How can a small helical protein grip a surface that mixes oily and charged side chains? It has to cover the nonpolar groups closely while leaving the charges in touch with water or a suitable partner. Here a 78-residue minibinder faces that problem on an aminoglycoside phosphotransferase from Actinomycetes, possibly just one domain of the enzyme.

Target sequence: MRLRQRSLRDLQILLLGYGVALDVHGIDEEFEWRPVGPFAQWLEARFGWPMALGWAAAVEEHADGEDPLDVFFRLRDEYRAVSRERA

Starting binder: SGVEEALEMILEFLERLVESGVSEKIFRRIVSQILDFLERLLEEDPEAYAYYGDFLKRLREIVARYYRRRRAKRRKSQ

Predicted starting complex, target first:
């Protein structure tokens, strides 16, 4: 089902909008889901995936026929587990 | 499912936006973008219909909270 591949990119765009809202209002909040933010850096370190186009494109490219949304949330759960251990 | 988790993530960040106290113009724009996302998701993935009603109910509650906070903020500045 190739029609679902755009949903992850659409989610990243929505999250980019959130980040812009923070920036416009000068809100100093750590936001992990920026296209090349902490999550993207973690993926790059873990898998060597290039982040030139952000984490959504990288996940889509490496989903290997699986729904990119499902892959993203599995990776998010791993990221959260690692981050919780360091906190 | 990825669809359910995407919708949950969106609500989480909208709640954070309410707490951040962003302008009404920016808040309304982001809510509009969320509704556009939902519309595209429903067109592409029928599974989203299972979560539609609950999502909209929770979205309305967050929006109501934003405007309650604006009223309280306006009262303090008087």
């Amino acid at each position: 089902m190739r029609l679902r591949q755009r949903s992850l990119r659409d989610l990243q765009i929505l999250l980019l909008g959130y980040g812009v809202a923070l920036d416009v209002h000068g809100i100093d909040e750590e936001f992990e889901w920026r296209p090349v933010g902490p999550f993207a850096q973690w993926l790059e370190a873990r898998f060597g995936w290039p982040m030139a186009l952000g984490w959504a494109a990288a996940v889509e490219e490496h989903a290997d026929g699986e729904d990119p949304l499902d892959v993203f949330f599995r990776l998010r759960d791993e990221y959260r587990a690692v981050s919780r251990e360091r906190a | 499912s990825g669809v359910e988790e995407a919708l949950e993530m969106i609500l989480e960040f909208l709640e954070r936006l309410v707490e951040s106290g962003v302008s009404e113009k920016i808040f309304r724009r982001i809510v509009s973008q969320i509704l556009d996302f939902l519309e595209r998701l429903l067109e592409e993935d029928p599974e989203a219909y299972a979560y539609y009603g609950d999502f909209l109910k929770r979205l309305r509650e967050i929006v109501a909270r934003y405007y309650r906070r604006r009223r309280a903020k306006r009262r303090k500045s008087q």

The structures and their effects on binding all come from prediction, so they are plausible estimates rather than measurements. Each design changes the binder and is compared with the baseline, the best design up to that point.

## Design 1

Q: Binder Ser20, on the first helix, only grazes target Tyr18, Leu22, Ile27 and Glu29. Ile26, on the second, meets target Ala21 and His25. What does S20R+I26V do?

A: Predicted affinity rises, and both changes enter the baseline. Arg20 reaches target Ile27 and forms a salt bridge with Glu29, while Val26 keeps the old contacts. The charge pair may help, but neither change is tested alone.

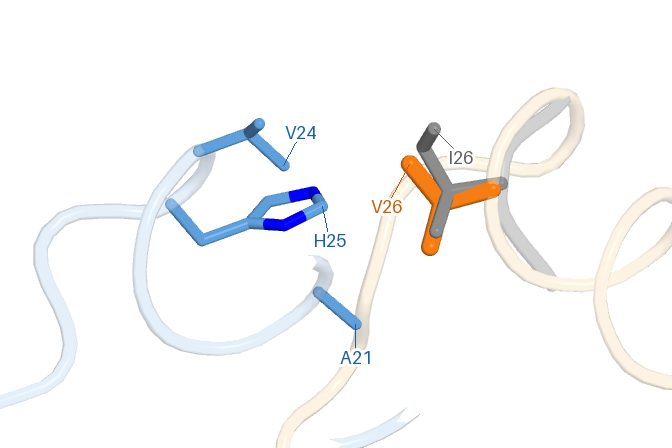
I26V near target Ala21, Val24 and His25, with the old side chain gray, the new one orange and target residues blue. Only one of the repeated predictions is pictured each time, with dashes for its possible hydrogen bonds; the text goes by what most predictions agree on, which may be fewer bonds.

## Design 2

Q: Binder Glu44, late in the second helix, makes a backbone hydrogen bond with target Arg2. How does E44N fare?

A: Predicted affinity holds steady, so Glu44 stays. Asn44 rests against target Leu3 instead, suggesting that the lost bond matters little.

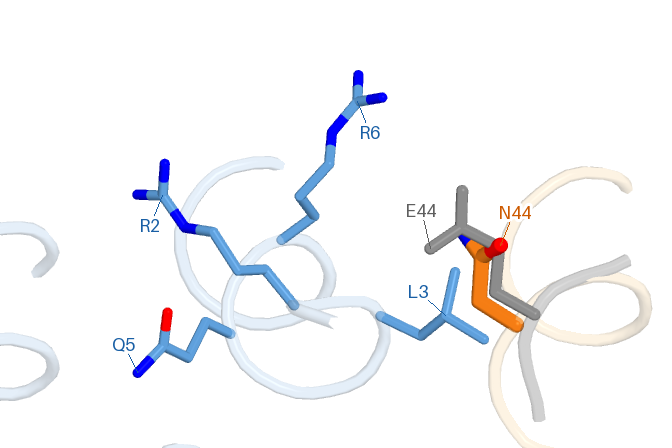
E44N with target Arg2, Leu3, Gln5 and Arg6.

## Design 3

Q: Binder Glu5 lies against target Phe73 and pairs with Arg76, close to the like-charged Asp77. What follows from E5D?

A: Predicted affinity is about the same, and the baseline stands. The shorter Asp5 keeps Phe73 but loses both attraction and repulsion, which may cancel.

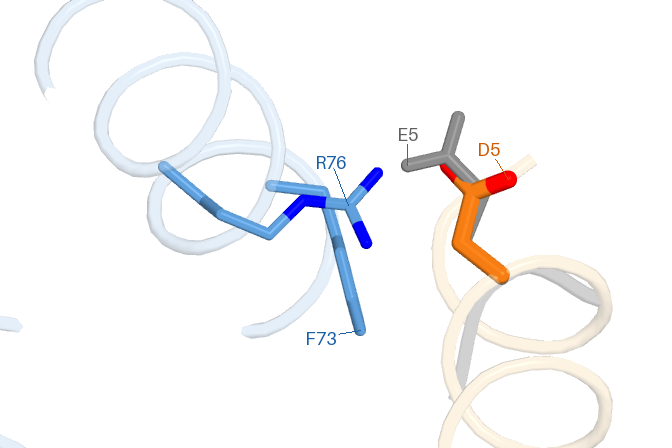
E5D beside target Phe73 and Arg76.

## Design 4

Q: Binder Phe13 nestles among target Leu15, Tyr18, Phe31 and Trp33, while Arg40 pairs with target Asp10. What happens with F13W+R40Y?

A: Predicted affinity falls sharply, and the pair is dropped. The binder cannot be placed reliably, so its contacts are unknown. Tryptophan may crowd the cluster, or losing the charge at 40 may hurt.

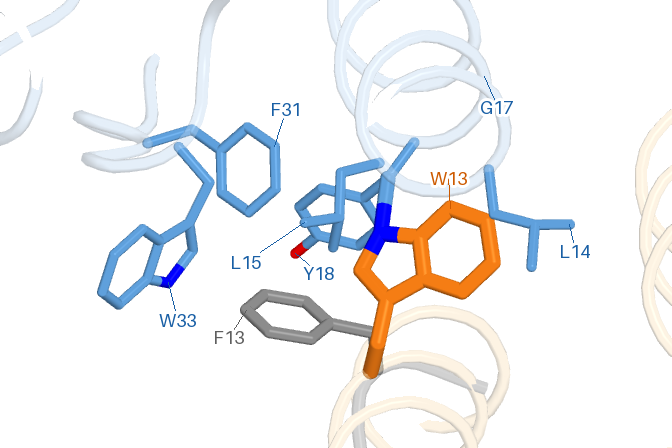
F13W among target Leu15, Tyr18, Phe31 and Trp33.

## Design 5

Q: Binder Gly2 and loop residue Ser23 make backbone hydrogen bonds with target Asp70 and His25, respectively. What is the effect of G2H+S23H?

A: Predicted affinity falls, and neither change is kept. His2 bonds to Asp70 and touches Phe73; His23 keeps its bond and leans on His25. Binder Glu44 now approaches the like-charged target Asp10, a possible cost, but the cause is unclear.

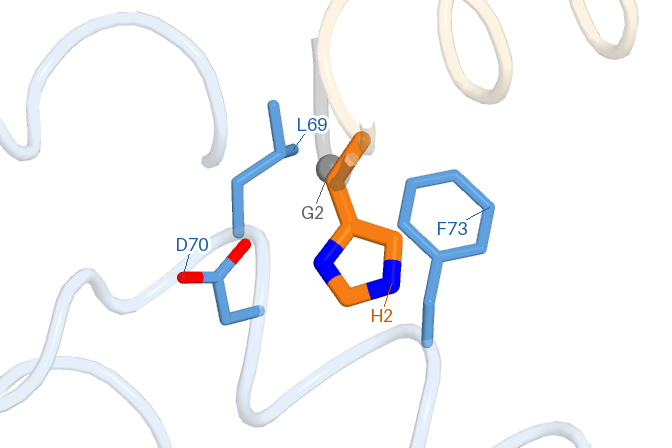
G2H near target Leu69, Asp70 and Phe73.

## Design 6

Q: Binder Gly2, at the start of the first helix, has only its backbone bond to target Asp70. What about G2S alone?

A: Predicted affinity rises, making this the baseline. Ser2 hydrogen-bonds to Asp70 and fits against it and Leu69, while binder Val3 and Glu44 gain contact with target Arg4. A small hydroxyl side chain probably suits this spot beside a carboxylate.

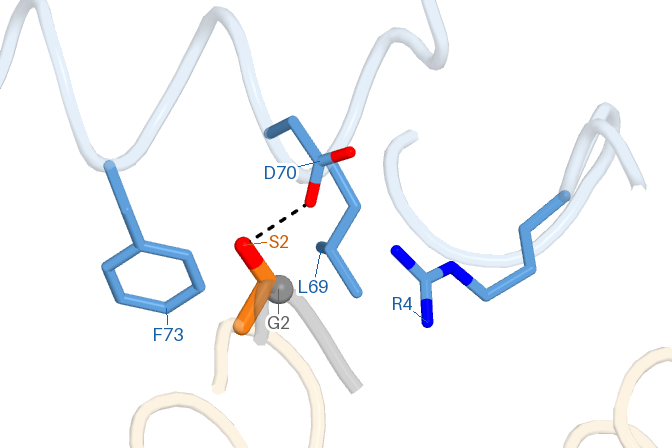
G2S with target Arg4, Leu69, Asp70 and Phe73.

## Design 7

Q: Binder Ser23 bonds through the backbone to target His25, and Phe37, on the second helix, covers target Asp10 and Leu11. Where does S23Q+F37M lead?

A: To a large fall in predicted affinity, so the baseline stays. Gln23 retains the bond and touches His25. Met37 meets Asp10 and Leu14 but not Leu11, and several contacts elsewhere disappear. A flexible chain may replace the ring poorly, though Gln23 could share the blame.

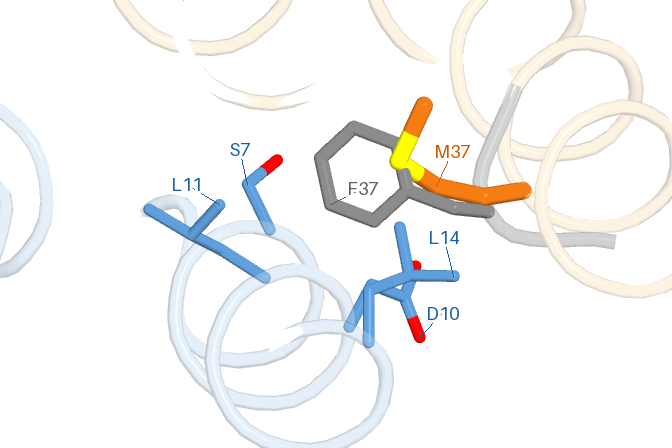
F37M beside target Asp10, Leu11 and Leu14.

## Design 8

Q: Binder Ile10, on the first helix, touches target Leu11 and Leu14. Ile30, on the second, touches target Gly17. How does I10A+I30F compare?

A: Predicted affinity rises, and both changes are carried forward. Ala10 only brushes Leu14, while Phe30 spreads across Leu14, Gly17 and Tyr18. Glycine's lack of a side chain leaves space for a ring, and trimming position 10 may add room. Their separate contributions are unknown.

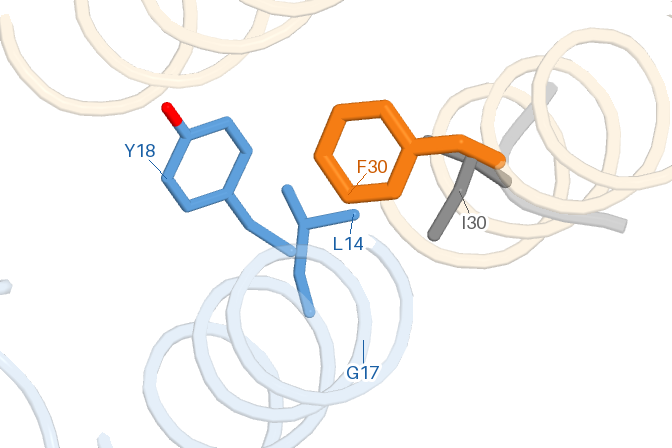
I30F over target Leu14, Gly17 and Tyr18.

## Design 9

Q: Binder Glu5 contacts target Phe73 and Arg76. What does reversing its charge with E5R do?

A: Predicted affinity hardly moves, and Glu5 remains. Arg5 keeps Phe73 and pairs with target Asp77, but sits near Arg76. With both charges on offer, neither sign seems preferred.

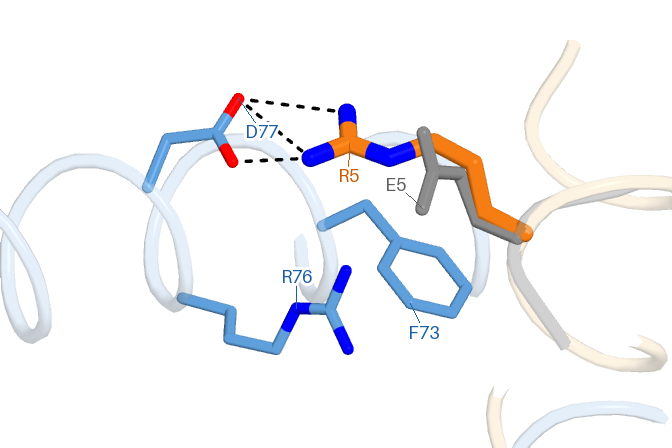
E5R with target Phe73, Arg76 and Asp77.

## Design 10

Q: Binder Ser2 touches target Leu69, Asp70 and Phe73, and Phe30 covers target Leu14, Gly17 and Tyr18. What results from S2G+F30I?

A: Predicted affinity falls steeply; the baseline is retained. Gly2 has only a backbone bond to Asp70, and Ile30 reaches only Gly17. With Ala10 still present, neither position 10 nor 30 covers Leu14 well, which probably compounds the loss of serine.

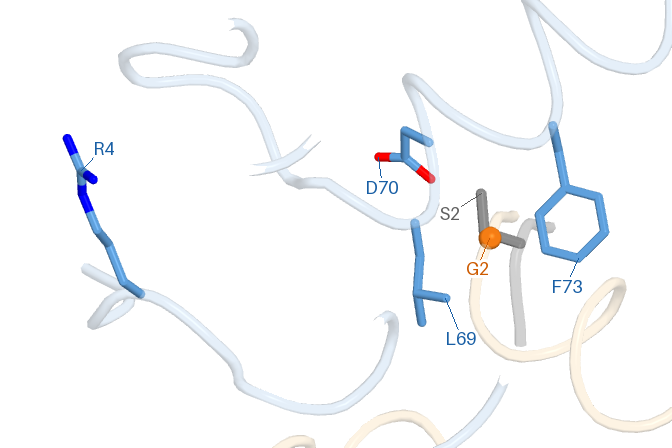
S2G near target Arg4, Leu69, Asp70 and Phe73.

## Design 11

Q: Binder Leu41, on the second helix, makes only glancing contact with target Ser7. What comes of L41K?

A: Predicted affinity falls, so leucine stays. Lys41 gains a hydrogen bond to Ser7 and a salt bridge with target Asp10. However, binder Ile34 loses target Leu14, and Glu44 loses target Arg4 and Gln5. The new polar bonds apparently do not repay the disturbance.

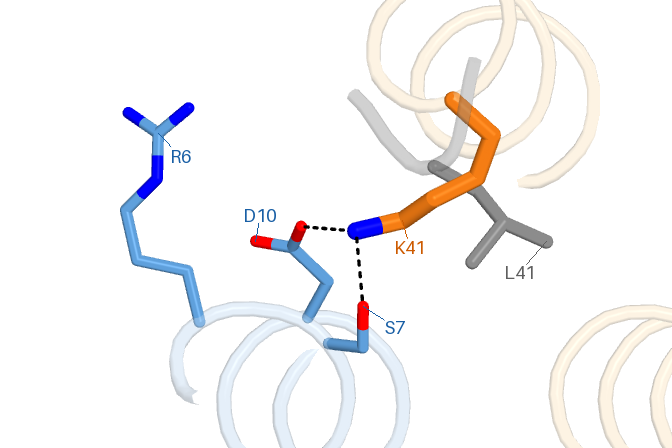
L41K beside target Arg6, Ser7 and Asp10.

## Design 12

Q: Binder Leu17, on the first helix, rests against target Tyr18 and Ala21. Does L17M make a difference?

A: Predicted affinity is essentially unchanged, and Leu17 is kept. Met17 meets the same partners, as befits a nonpolar chain of similar size.

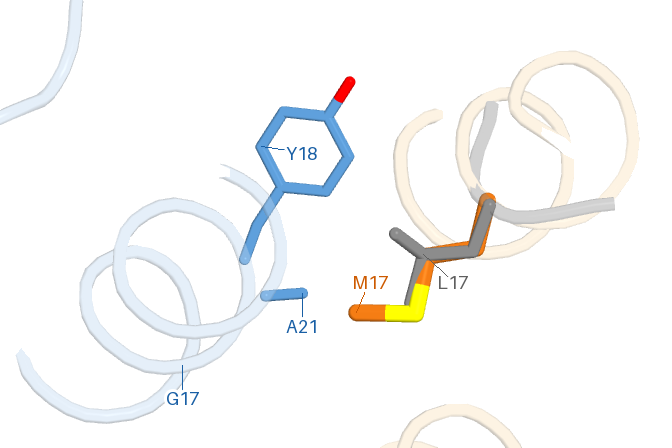
L17M near target Gly17, Tyr18 and Ala21.

## Design 13

Q: Binder Arg40 lies against target Asp10, and Leu41 skims target Ser7. How does R40I+L41P turn out?

A: Predicted affinity falls a long way, and both changes are discarded. Ile40 meets target Gln5 and Pro41 meets Arg4, while binder Ile34 and Phe37 lose their leucine partners. Proline may distort the helix, though the loss of arginine could also matter.

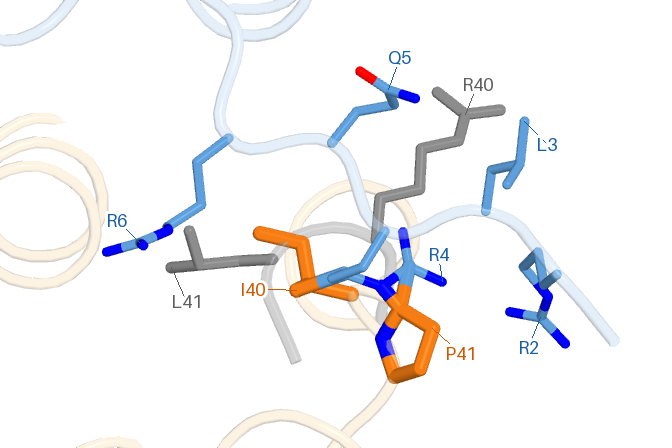
R40I+L41P near target Arg4, Gln5 and Arg6, with the old binder overlaid on the new pose.

## Design 14

Q: Binder Ala6 touches target Phe73, and Phe13 sits among target Leu15, Tyr18, Phe31 and Trp33. What does A6G+F13Y bring?

A: No real change in predicted affinity, and no new baseline. Gly6 makes only faint contact with target Leu11 and Phe73. Tyr13 keeps the ring's partners and adds a hydrogen bond to Trp33. Both may be neutral, or their effects may offset.

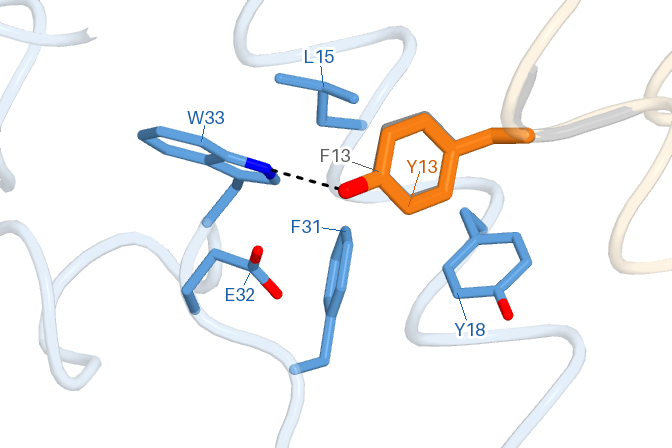
F13Y among target Leu15, Tyr18, Phe31 and Trp33.

## Design 15

Q: Binder Glu5 still meets target Phe73 and Arg76. What if E5Y puts a ring there?

A: Predicted affinity stays level, leaving Glu5 in place. Tyr5 touches Phe73 without any salt bridge. Every residue tried here keeps that contact, so charge appears dispensable.

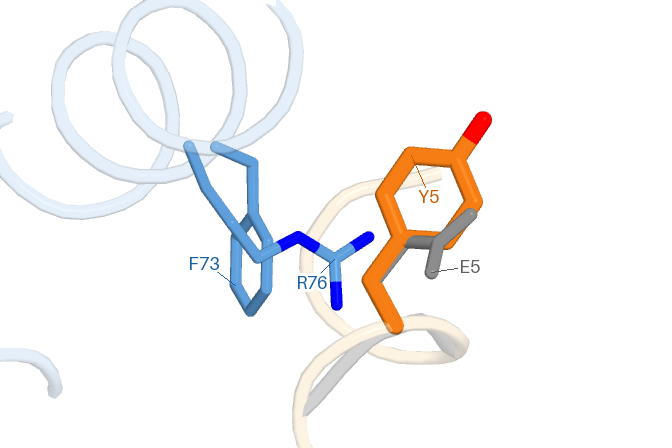
E5Y beside target Phe73 and Arg76.

## Design 16

Q: Binder Ala6 touches target Phe73, and Met9 reaches target Leu15, Trp33, Phe72 and Phe73. What is the outcome of A6M+M9Q?

A: Predicted affinity falls heavily, and the pair is rejected. No dependable arrangement of the complex emerges. Gln9 may put a polar amide in an oily pocket, Met6 may be too bulky, or both.

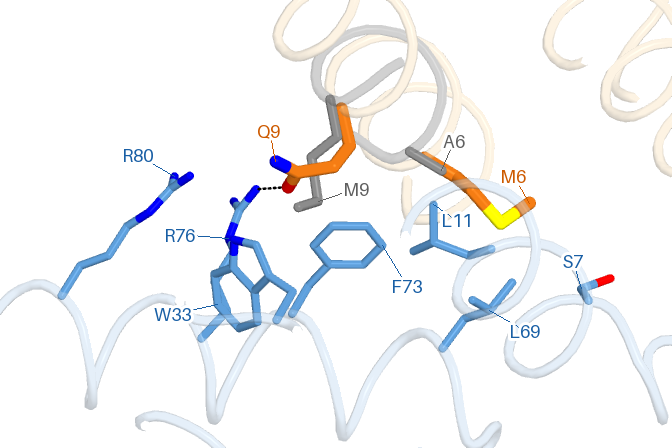
A6M+M9Q near target Leu11, Trp33, Leu69 and Phe73.

## Design 17

Q: Binder Ala6 contacts target Phe73, and Leu17 contacts target Tyr18 and Ala21. How does A6Q+L17F do?

A: There is a large fall in predicted affinity, so neither is adopted. Phe17 keeps the same partners and Gln6 adds target Leu69, but binder Ser2 loses target Asp70 and Val22 loses target His25. Extra bulk at either position may push the helix out of place.

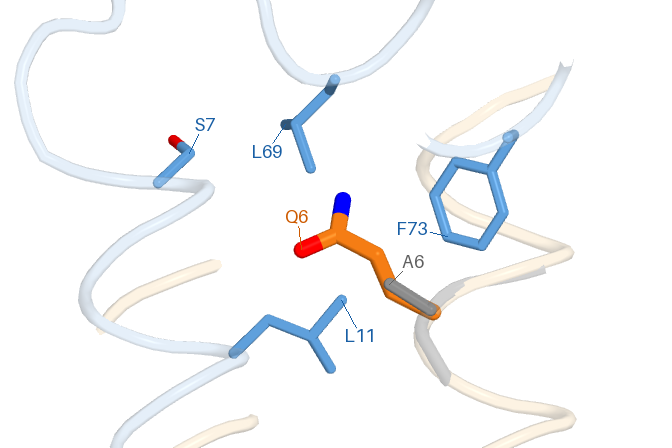
A6Q with target Ser7, Leu11, Leu69 and Phe73.

## Design 18

Q: Binder Glu5 meets target Phe73 and Arg76, while Phe13 contacts target Leu15, Tyr18, Phe31 and Trp33. What happens with E5R+F13P?

A: Predicted affinity remains about the same, and so the baseline holds. Arg5 again pairs with target Asp77. Pro13 touches only Tyr18, and binder Met9 trades target Leu15 for Arg76. The contacts do not explain why losing the ring and putting proline in a helix costs so little.

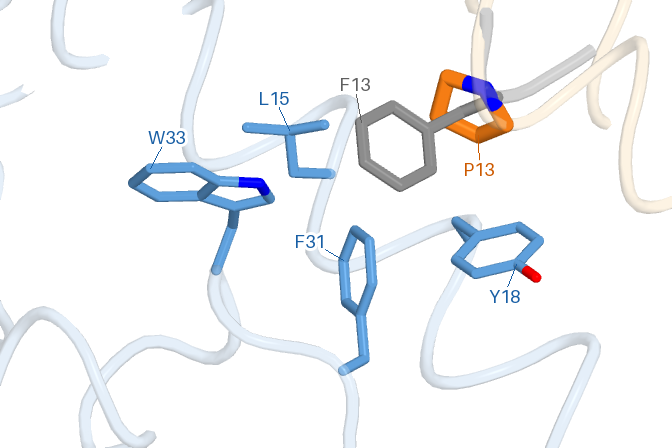
F13P near target Leu15, Tyr18, Phe31 and Trp33.

## What the predictions favor

The best overall is design 8, which carries G2S+I10A+S20R+I26V+I30F. Its predicted affinity is far above the starting binder's, and its interface is modelled with confidence.

Final binder: SSVEEALEMALEFLERLVERGVSEKVFRRFVSQILDFLERLLEEDPEAYAYYGDFLKRLREIVARYYRRRRAKRRKSQ

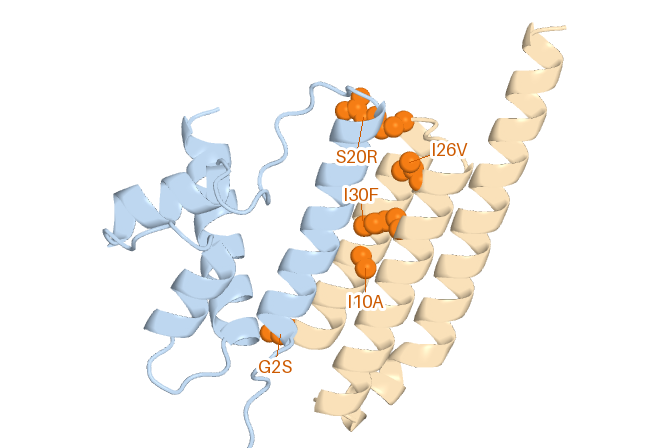
The final complex, with the target pale blue, the binder pale orange and side chains that differ from the start as orange spheres.

The predictions favor a nonpolar core on both binder helices. Met9 fills the target pocket of Leu15, Trp33, Phe72 and Phe73. Phe30, paired with a small Ala10, covers target Leu14, Gly17 and Tyr18, while Ile34 and Phe37 continue the cover over Leu14 and Leu11. Binder position 6 seems best kept small, and 17 suits leucine or methionine. Phenylalanine or tyrosine fits at 13, although the proline result leaves the need for a ring in doubt.

Around the edge, the predictions favor binder Ser2 bonded to target Asp70, the only gain traced to a single change. They also support Arg20 beside target Glu29, introduced with Val26, and keeping Arg40 near target Asp10. Binder position 5 accepts varied side chains, and 44 tolerates asparagine.

Lysine at binder position 41 is disfavored on its own. Other warnings come from paired changes and are less certain: bulk at 6, glutamine at 9, tryptophan at 13, phenylalanine at 17, larger residues at 23, loss of the rings at 30 or 37, replacement of Arg40, and proline at 41. Above all, avoid buying a new contact at the cost of the surrounding fit.